# Nanobody recognition of a bacterial Dabb family protein

Target, a bacterial Dabb family protein: MSRYRHIVLFWLKDASPAGIAEAREKLLSLQGRIPGLVSLEAEPDAERSERSCDLCLDTLFDSKAALDAYRTHPAHLPVIAYMKEHAAKSCTADYPVR

Starting nanobody (both chains numbered sequentially): QVQLVESGGGLVQAGGSLRLSCAASERLENVKWMGWFRQAPGKEREFVAAIFWEDGITDYADSVKGRFTISRDNNKNTISLQMNSLKPEDTAVYYCAAVVLLDPDNPKDFDVHWGQGTQVTVSS

The predicted pose of the binder on its target:
């Protein structure tokens, strides 16, 4: 089974350095808590161009099934609620890794 | 609509035990998992334990592993949390949660039901 990558770009309602840092810490709280999560990076955009997001989540899962389980996993729920309140917009990319 | 109702909270001495229960007011369809969260004063709500409906696999927060046991009633959408070796740090409002798929074929399409919470207080 192919490993699976899940990337989310966030545009935050509070895009100040402090607002971005708070959101980043919320995403990092998932580390060690999600079965099948191989790696997680959450980093602010460094270039700050007109097309840039504010914060990028980059996750790698053992399989698509692991990603699907993560979507509803209990540890993920507080993070979903946080981002629903604090993100103005998001977009995602999900794809198998060779 | 569907409501989750917790029971079994209370005051207990450190080292003691409590058993929490959570029942849905109506039968839930397409349950993915049910579980427990807790929130202490001035802290964020944190995950405690979950049991997944399809395979019965359980998951626990590190802080409670080995002390707490989640179980389900196979005939109903009801769960329990047995809490042993309680510590003052376990003091919190405990919330039952259920995640249900709105579309069984689409894992992105789900809903979360929360209970009203039950207080657990562990004194030294």
């Amino acid at each position: 089974m192919s490993r699976y990558r899940h990337i989310v770009l966030f545009w935050l309602k509070d895009a100040s350095p402090a607002g971005i840092a708070e959101a980043r810490e919320k995403l990092l709280s998932l580390q060690g808590r999600i079965p099948g999560l191989v790696s997680l990076e959450a980093e602010p955009d460094a270039e700050r161009s007109e097309r840039s997001c504010d914060l990028c989540l980059d996750t790698l899962f053992d399989s698509k099934a692991a990603l699907d389980a993560y979507r509803t996993h209990p540890a993920h729920l507080p993070v979903i609620a946080y981002m629903k309140e604090h993100a103005a917009k998001s977009c995602t990319a999900d794809y198998p890794v060779r | 609509q569907v409501q989750l109702v917790e029971s079994g909270g209370g005051l207990v001495q450190a080292g003691g035990s409590l058993r929490l229960s959570c029942a849905a007011s109506e039968r839930l369809e397409n349950v993915k998992w049910m579980g427990w969260f807790r929130q202490a004063p001035g802290k964020e709500r944190e995950f405690v334990a979950a049991i997944f409906w399809e395979d019965g696999i359980t998951d626990y927060a590190d802080s409670v592993k080995g002390r707490f046991t989640i179980s389900r009633d196979n005939n109903k959408n009801t769960i329990s949390l047995q809490m042993n070796s309680l510590k003052p740090e376990d003091t919190a409002v405990y919330y039952c949660a259920a995640v249900v798929l709105l579309d069984p074929d689409n894992p992105k399409d789900f809903d979360v039901h929360w209970g009203q919470g039950t207080q657990v207080t562990v004194s030294s």

All structures and changes in binding described here were predicted by computation, and none was checked by experiment.

## Mutant 1

Three nanobody residues were changed: glutamate 54 to serine in CDR2, and valine 99 to leucine and aspartate 111 to tyrosine in CDR3. Only Val99 had steadily touched the target, at Thr72 and Leu77.

The mutant came out ahead in the prediction and became the parent sequence. Leu99 touched only Thr72, while Ser54 and Tyr111 made no lasting contact. The binder's Lys32, Glu44 and Phe47 newly reached target Thr72, Tyr82 and Ala75, respectively, although Phe110 left Arg71. A subtle reseating may have helped, but no single mutation could be credited.

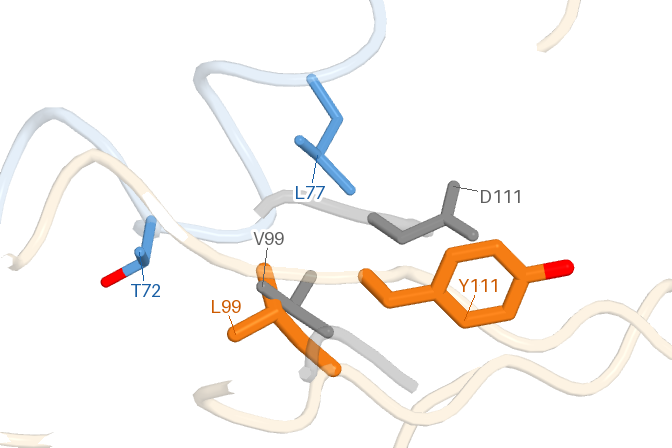
Valine 99 to leucine and aspartate 111 to tyrosine, with target Thr72 and Leu77; old side chains are gray, new ones orange and target residues blue. These views use one predicted model apiece and draw its polar contacts as dashes; the discussion ignores those that don't recur across predictions.

## Mutant 2

In CDR2, serine 54 to glutamate was paired with aspartate 55 to asparagine. Neither position had held a steady contact with the target.

The modelled interface deteriorated sharply, leaving no reliable pose, and the parent was kept. Direct contacts did not explain this. Since the starting design had accommodated Glu54, the loss of Asp55 may have mattered, perhaps for loop shape.

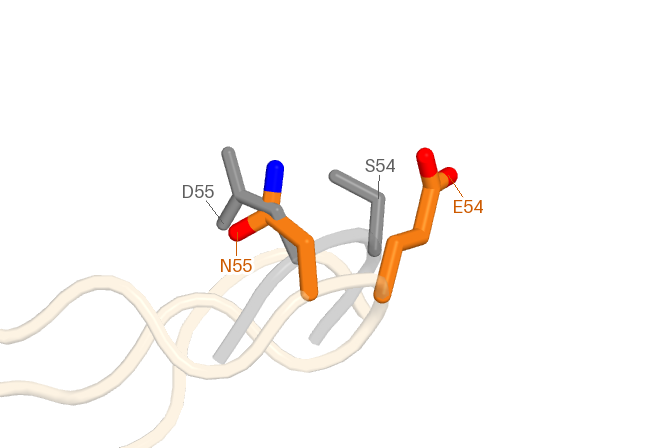
Serine 54 to glutamate and aspartate 55 to asparagine, overlaid on the parent's pose, with no target residue near enough to draw.

## Mutant 3

The mutations were tryptophan 33 to tyrosine in CDR1 and asparagine 106 to aspartate in CDR3. Trp33 had hydrogen-bonded to the backbone of target Thr72 and lain against Pro74 and Leu77; Asn106 had no stable contact.

This mutant outperformed the parent in silico and replaced it. Tyr33, also an aromatic hydrogen-bond donor, kept those interactions, and Asp106 stayed clear of the target. Binder Phe110 gained packing against Arg71 and Ile80, and an unfavorable approach of binder Lys108 to the positive charge of Arg71 disappeared. Either effect could have contributed.

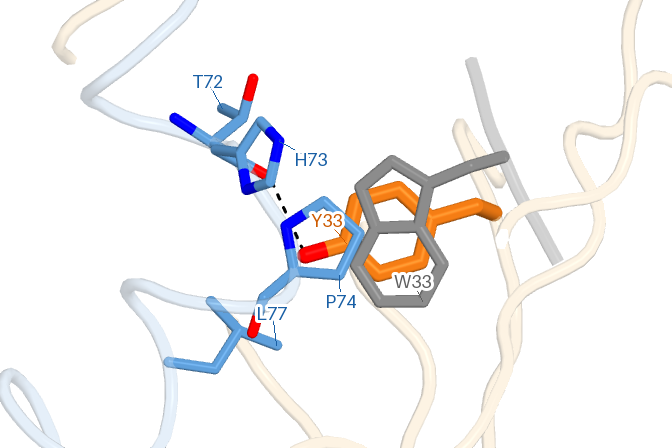
Tryptophan 33 to tyrosine, with target Thr72, His73, Pro74 and Leu77.

## Mutant 4

Tyrosine 33 to tryptophan was combined with glycine 56 to aspartate in CDR2 and lysine 108 to aspartate in CDR3. Tyr33 had engaged target Thr72, Pro74 and Leu77, Lys108 had rested against Arg71, and Gly56 had no regular partner.

The modelled interaction got weaker, so the parent stood. Trp33 preserved the tyrosine's contacts and Asp108 formed a salt bridge with Arg71, but binder Phe110 lost that arginine and Lys32 lost a hydrogen bond to Thr72. The new charge pair may have repaid little of its desolvation cost, or replacing the flexible glycine may have strained CDR2.

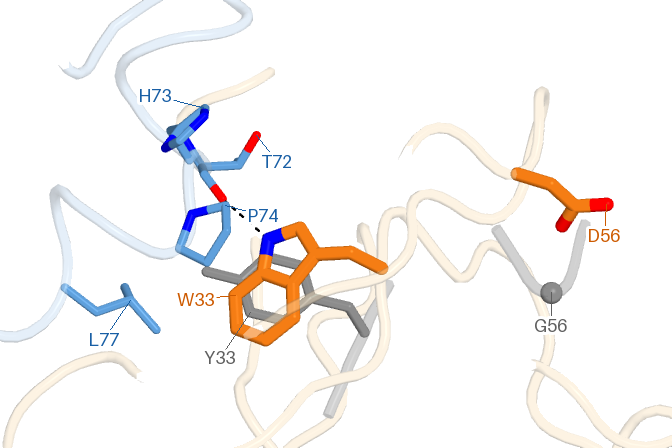
Tyrosine 33 to tryptophan and glycine 56 to aspartate, with target Thr72, His73, Pro74 and Leu77.

## Mutant 5

This mutant carried tyrosine 33 to isoleucine, alanine 50 to leucine, phenylalanine 52 to glycine and proline 107 to valine. Tyr33 and the CDR2 residues Ala50 and Phe52 had all met target Pro74, while Pro107 in CDR3 had touched Asp68.

It fell far behind in the prediction and was dropped. No dependable pose emerged. Aromatic faces pack well against proline rings, and removing two while enlarging the alanine probably dismantled the pocket for Pro74.

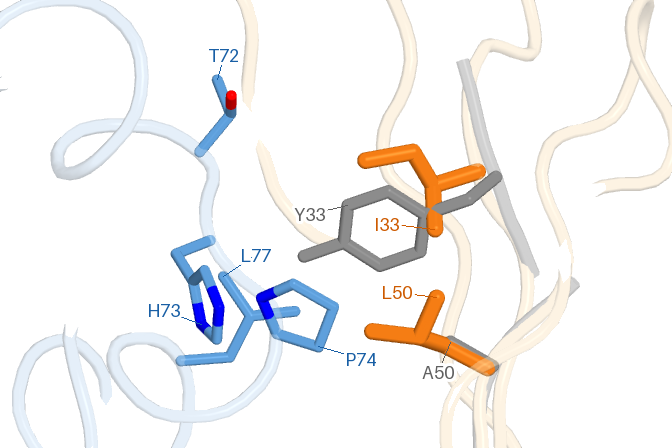
Tyrosine 33 to isoleucine and alanine 50 to leucine, overlaid on the parent's pose, with target Thr72, His73, Pro74 and Leu77.

## Mutant 6

Tyrosine 33 to glutamate accompanied leucine 99 to phenylalanine and, also in CDR3, phenylalanine 110 to leucine. All three original residues had contacted target Thr72, with Phe110 also spanning Arg71 and Ile80.

The mutant underperformed heavily in silico, could not be placed with confidence, and was set aside. A carboxylate would suit the nonpolar Pro74 and Leu77 poorly and could not donate the backbone hydrogen bond, though the two CDR3 changes may also have spoiled the fit.

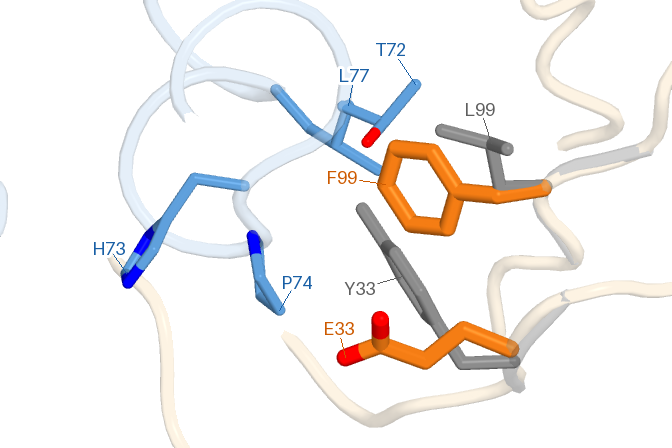
Tyrosine 33 to glutamate and leucine 99 to phenylalanine, overlaid on the parent's pose, with target Thr72, His73, Pro74 and Leu77.

## Mutant 7

Next came aspartate 59 to glutamate in CDR2, proline 107 to asparagine and phenylalanine 110 to aspartate. Asp59 had grazed target His73, Pro107 had met Asp68, and Phe110 had covered Arg71, Thr72 and Ile80.

The modelled interaction became much weaker, with no trustworthy pose, and the parent remained. Plausibly, CDR3 lost both a hydrophobic contact and the proline's rigidity, while gaining a charge ill suited to Ile80.

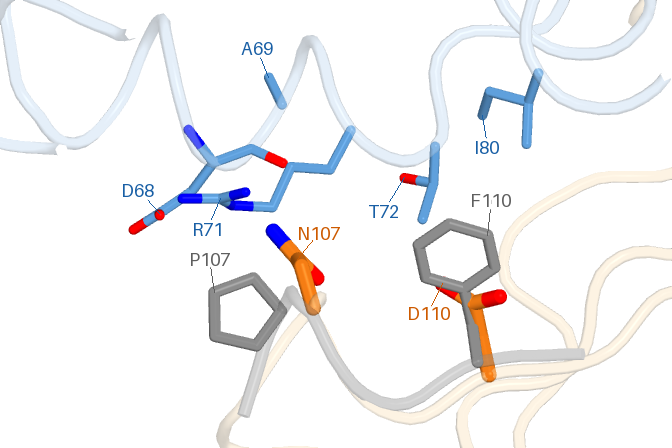
Phenylalanine 110 to aspartate and proline 107 to asparagine, with target Asp68, Arg71, Thr72 and Ile80.

## Mutant 8

Two residues that had flanked target Pro74 were changed: alanine 50 to glycine and phenylalanine 52 to glutamine.

The prediction put this mutant well behind the parent, which was retained. Neither replacement held contact with the target, and the nanobody shifted. Its Lys32 and Tyr33 lost their hydrogen bonds to Thr72, and Val112 left Leu77. Nonpolar packing around Pro74 thus seemed to position the rest of the interface.

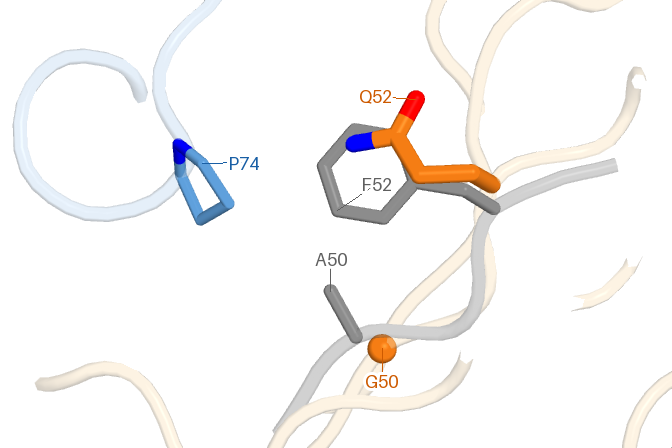
Alanine 50 to glycine and phenylalanine 52 to glutamine, with target Pro74.

## Mutant 9

The changes were lysine 32 to alanine in CDR1, tyrosine 33 to tryptophan, lysine 108 to aspartate and tyrosine 111 to aspartate. Lys32 and Tyr33 had hydrogen-bonded to target Thr72, Lys108 had touched Arg71, and Tyr111 had no persistent contact.

The modelled interface deteriorated greatly, and the mutations were discarded. Trp33 kept its bond, but Ala32 made no steady contact and binder Phe110 lost both Arg71 and Ile80. Asp108 again formed a salt bridge with Arg71, which apparently could not offset the other changes.

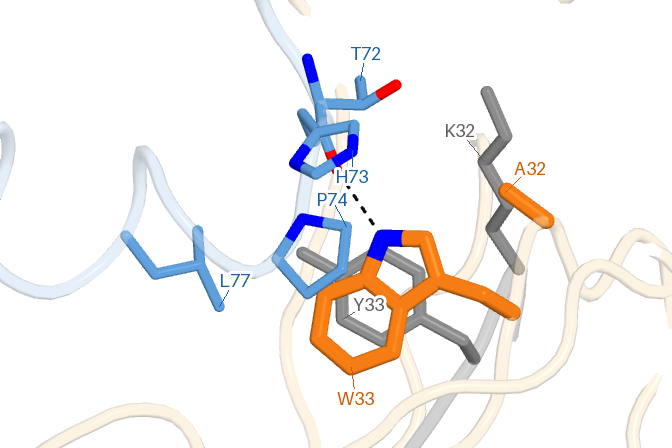
Tyrosine 33 to tryptophan and lysine 32 to alanine, with target Thr72, His73, Pro74 and Leu77.

## Mutant 10

Tyrosine 33 to valine was tested with aspartate 59 to isoleucine. The tyrosine had bridged target Thr72, Pro74 and Leu77, whereas the aspartate had only brushed His73.

In silico the mutant underperformed by a wide margin, yielded no credible pose, and was not kept. Valine offers neither an aromatic face nor a side-chain hydrogen bond, so hydrophobicity alone was probably insufficient at position 33, although Ile59 may have shared responsibility.

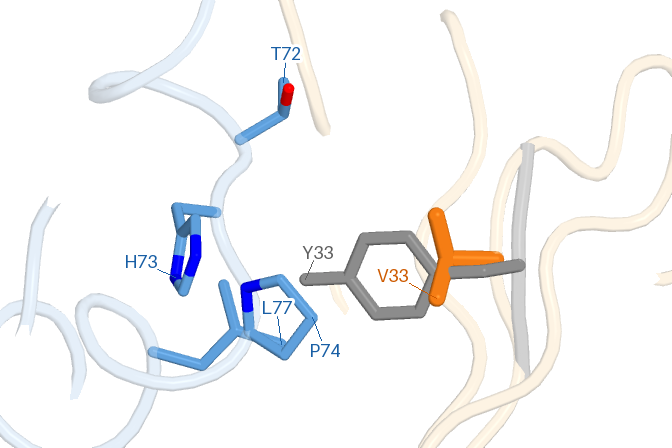
Tyrosine 33 to valine, overlaid on the parent's pose, with target Thr72, His73, Pro74 and Leu77.

## Mutant 11

This mutant combined phenylalanine 52 to tyrosine, proline 107 to glutamate and phenylalanine 110 to isoleucine. Phe52 had contacted target Pro74, Pro107 had contacted Asp68, and Phe110 had lain across Arg71, Thr72 and Ile80.

It came out behind in the prediction, leaving the parent in place. Tyr52 only skimmed Pro74, Glu107 traded Asp68 for a faint contact with Thr72, and Ile110 reached Thr72 alone. Thinner packing at all three sites likely outweighed new contacts made by binder Lys32 and Leu99.

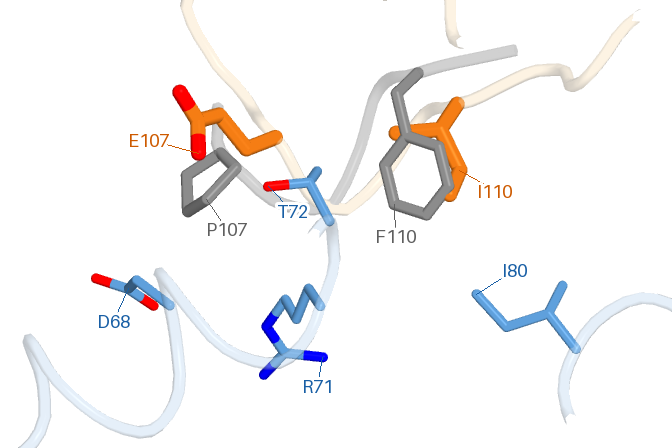
Phenylalanine 110 to isoleucine and proline 107 to glutamate, with target Asp68, Arg71, Thr72 and Ile80.

## Mutant 12

Aspartate 59 to tyrosine joined proline 107 to arginine and phenylalanine 110 to tyrosine. The old residues had touched, in order, target His73 (lightly), Asp68, and the patch of Arg71, Thr72 and Ile80.

The modelled interaction weakened markedly, and the parent was kept. Tyr59 settled against His73, but Tyr110 retained only Thr72. Arg107 formed no salt bridge with Asp68 or any other steady contact, suggesting that the proline's shape mattered more than a complementary charge.

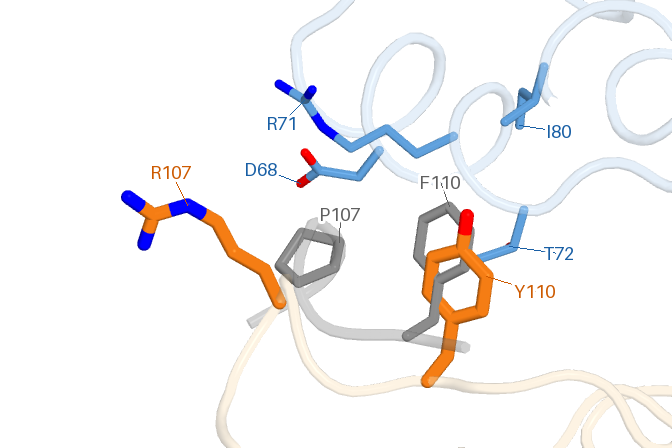
Phenylalanine 110 to tyrosine and proline 107 to arginine, with target Asp68, Arg71, Thr72 and Ile80.

## Mutant 13

The mutations were phenylalanine 52 to tyrosine, leucine 99 to serine and phenylalanine 110 to methionine. Phe52 had bordered target Pro74, and the other two had shared Thr72, with Phe110 extending to Arg71 and Ile80.

The mutant trailed far behind in the prediction and was abandoned. Its pose was undetermined, but a small polar serine and a flexible methionine may have left too little firm, nonpolar surface against Thr72.

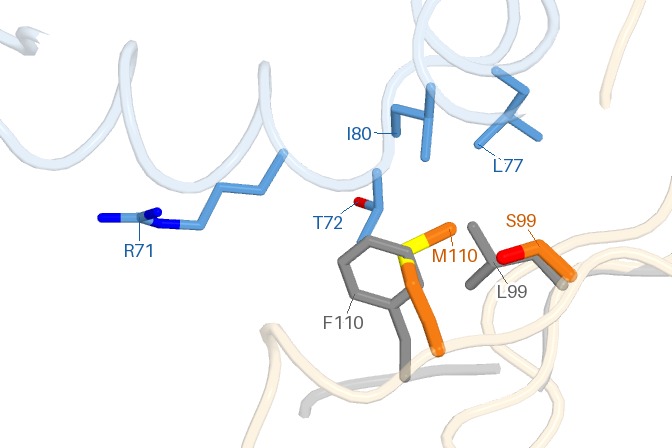
Phenylalanine 110 to methionine and leucine 99 to serine, with target Arg71, Thr72, Leu77 and Ile80.

## Mutant 14

Tyrosine 33 to tryptophan was paired with aspartate 59 to glutamate. Tyr33 had held target Thr72, Pro74 and Leu77, and Asp59 had scarcely reached His73.

The modelled interaction was essentially unchanged, and the parent stayed. Trp33 reproduced the tyrosine's contacts, and the longer Glu59 hydrogen-bonded to His73. Binder Lys32 lost its bond to Thr72, and Pro107 took over from Phe110 against Arg71. The gains and losses may have cancelled.

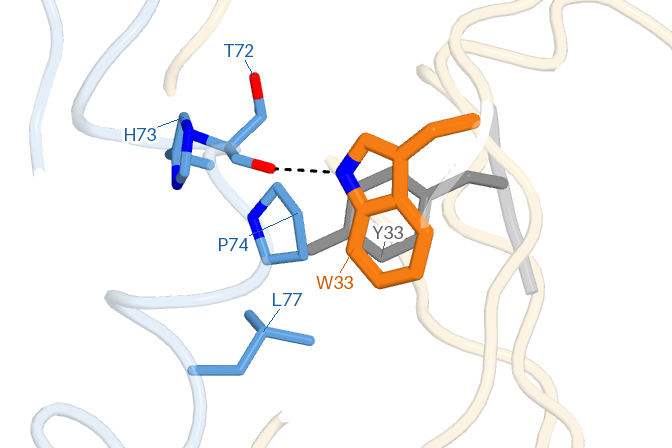
Tyrosine 33 to tryptophan, with target Thr72, His73, Pro74 and Leu77.

## Mutant 15

This mutant carried valine 31 to leucine in CDR1, tyrosine 33 to tryptophan, isoleucine 57 to serine in CDR2 and tyrosine 111 to aspartate. Only Tyr33 had consistently touched the target, at Thr72, Pro74 and Leu77.

The modelled interface improved, and this became the parent sequence. Trp33 kept those contacts, and the other replacements made none. However, target Arg33 now formed a salt bridge with binder Asp59 and a hydrogen bond with the backbone of binder Tyr60. The remaining contact changes matched those in mutant 14, so this polar attachment was a likely source of the gain, though which mutation enabled it was unclear.

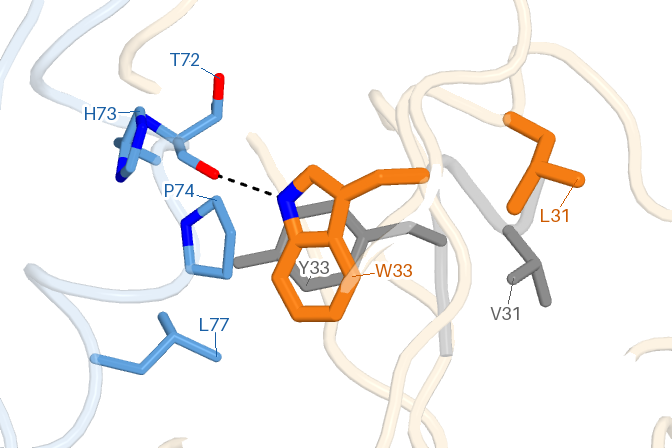
Tyrosine 33 to tryptophan and valine 31 to leucine, with target Thr72, His73, Pro74 and Leu77.

## Mutant 16

Lysine 32 to isoleucine was combined with aspartate 59 to tryptophan and, in CDR3, leucine 101 to tyrosine. Lys32 and Leu101 had made marginal contact with target Thr72, while Asp59 had paired with Arg33.

The mutant greatly underperformed in silico and was not carried forward. Ile32 and Tyr101 packed against Thr72, and Trp59 against His73, but both the salt bridge and Tyr60's bond to Arg33 vanished. Added hydrophobic contact apparently could not replace them.

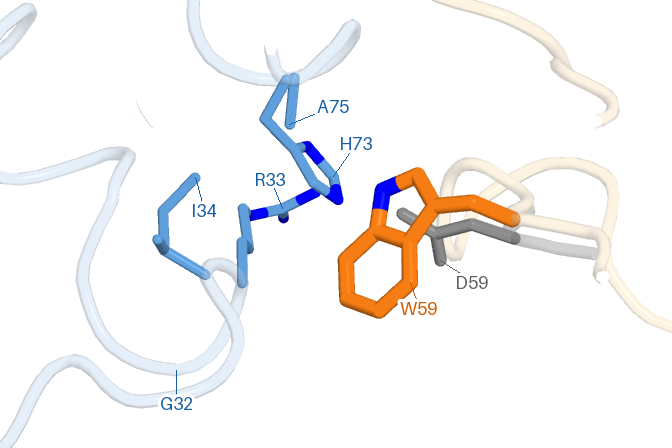
Aspartate 59 to tryptophan, with target Arg33, His73 and Ala75.

## Mutant 17

The changes were alanine 50 to valine, aspartate 59 to glutamate, leucine 99 to valine and, in CDR3, valine 112 to proline. The old residues had contacted target Pro74, Arg33, Thr72 and Leu77, respectively.

The modelled interaction got far weaker, and the parent stood. Val50, Val99 and Pro112 all touched the target, and binder Phe110 regained Arg71 and Ile80. Yet Glu59 found no steady partner, Tyr60 lost Arg33, and framework Phe37 lost Leu77. The longer acid may have fitted Arg33 poorly, or the bulkier Val50 may have nudged the target away.

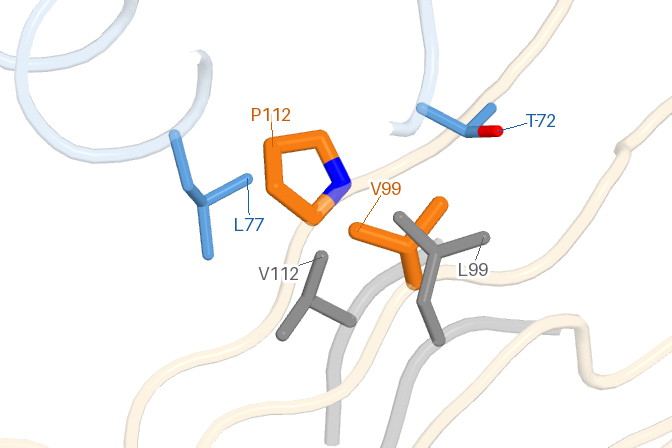
Leucine 99 to valine and valine 112 to proline, with target Thr72 and Leu77.

## What the predictions favored

Mutant 15 was the best design overall, with a confidently modelled interface, and came out far ahead of the start in the prediction. Its net mutations were valine 31 to leucine, glutamate 54 to serine, isoleucine 57 to serine, valine 99 to leucine and asparagine 106 to aspartate. Only Leu99 among these steadily touched the target.

Final nanobody: QVQLVESGGGLVQAGGSLRLSCAASERLENLKWMGWFRQAPGKEREFVAAIFWSDGSTDYADSVKGRFTISRDNNKNTISLQMNSLKPEDTAVYYCAALVLLDPDDPKDFDVHWGQGTQVTVSS

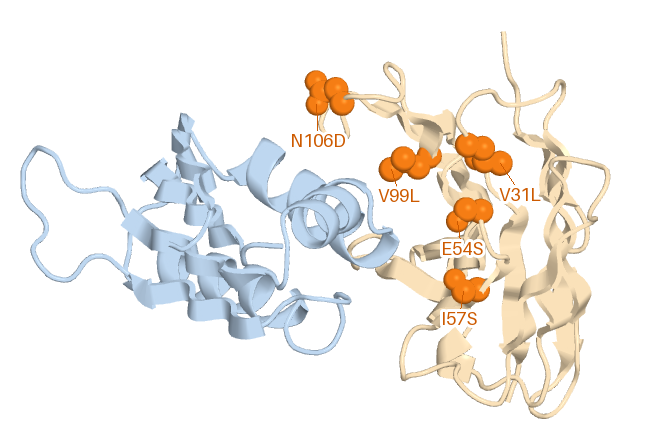
The final complex, with the target pale blue, the binder pale orange and side chains that differ from the start as orange spheres.

The predictions favored a snug, largely aromatic pocket around target Pro74 and Leu77. It was built from the binder's framework Phe37 and Phe47, a small Ala50, Phe52, Val112, and a tryptophan or tyrosine at position 33 that also hydrogen-bonded to the backbone of target Thr72. In CDR3, they favored nonpolar Leu99 and Phe110 against Thr72, and Pro107 against Asp68 and Arg71. At the edges, binder Asp59 and Glu44 formed salt bridges with target Arg33 and Lys26, respectively.

The predictions went against mutants with a nonaromatic residue at binder position 33, replacements for Ala50, Phe52, Pro107 or Phe110, or hydrophobic bulk at position 59. Because mutations always came in groups, these preferences remained inferences. Neither a salt bridge from position 108 nor extra packing around target Thr72 was enough to put a mutant ahead; the favored design kept the pocket around Pro74 intact and added a polar hold on Arg33.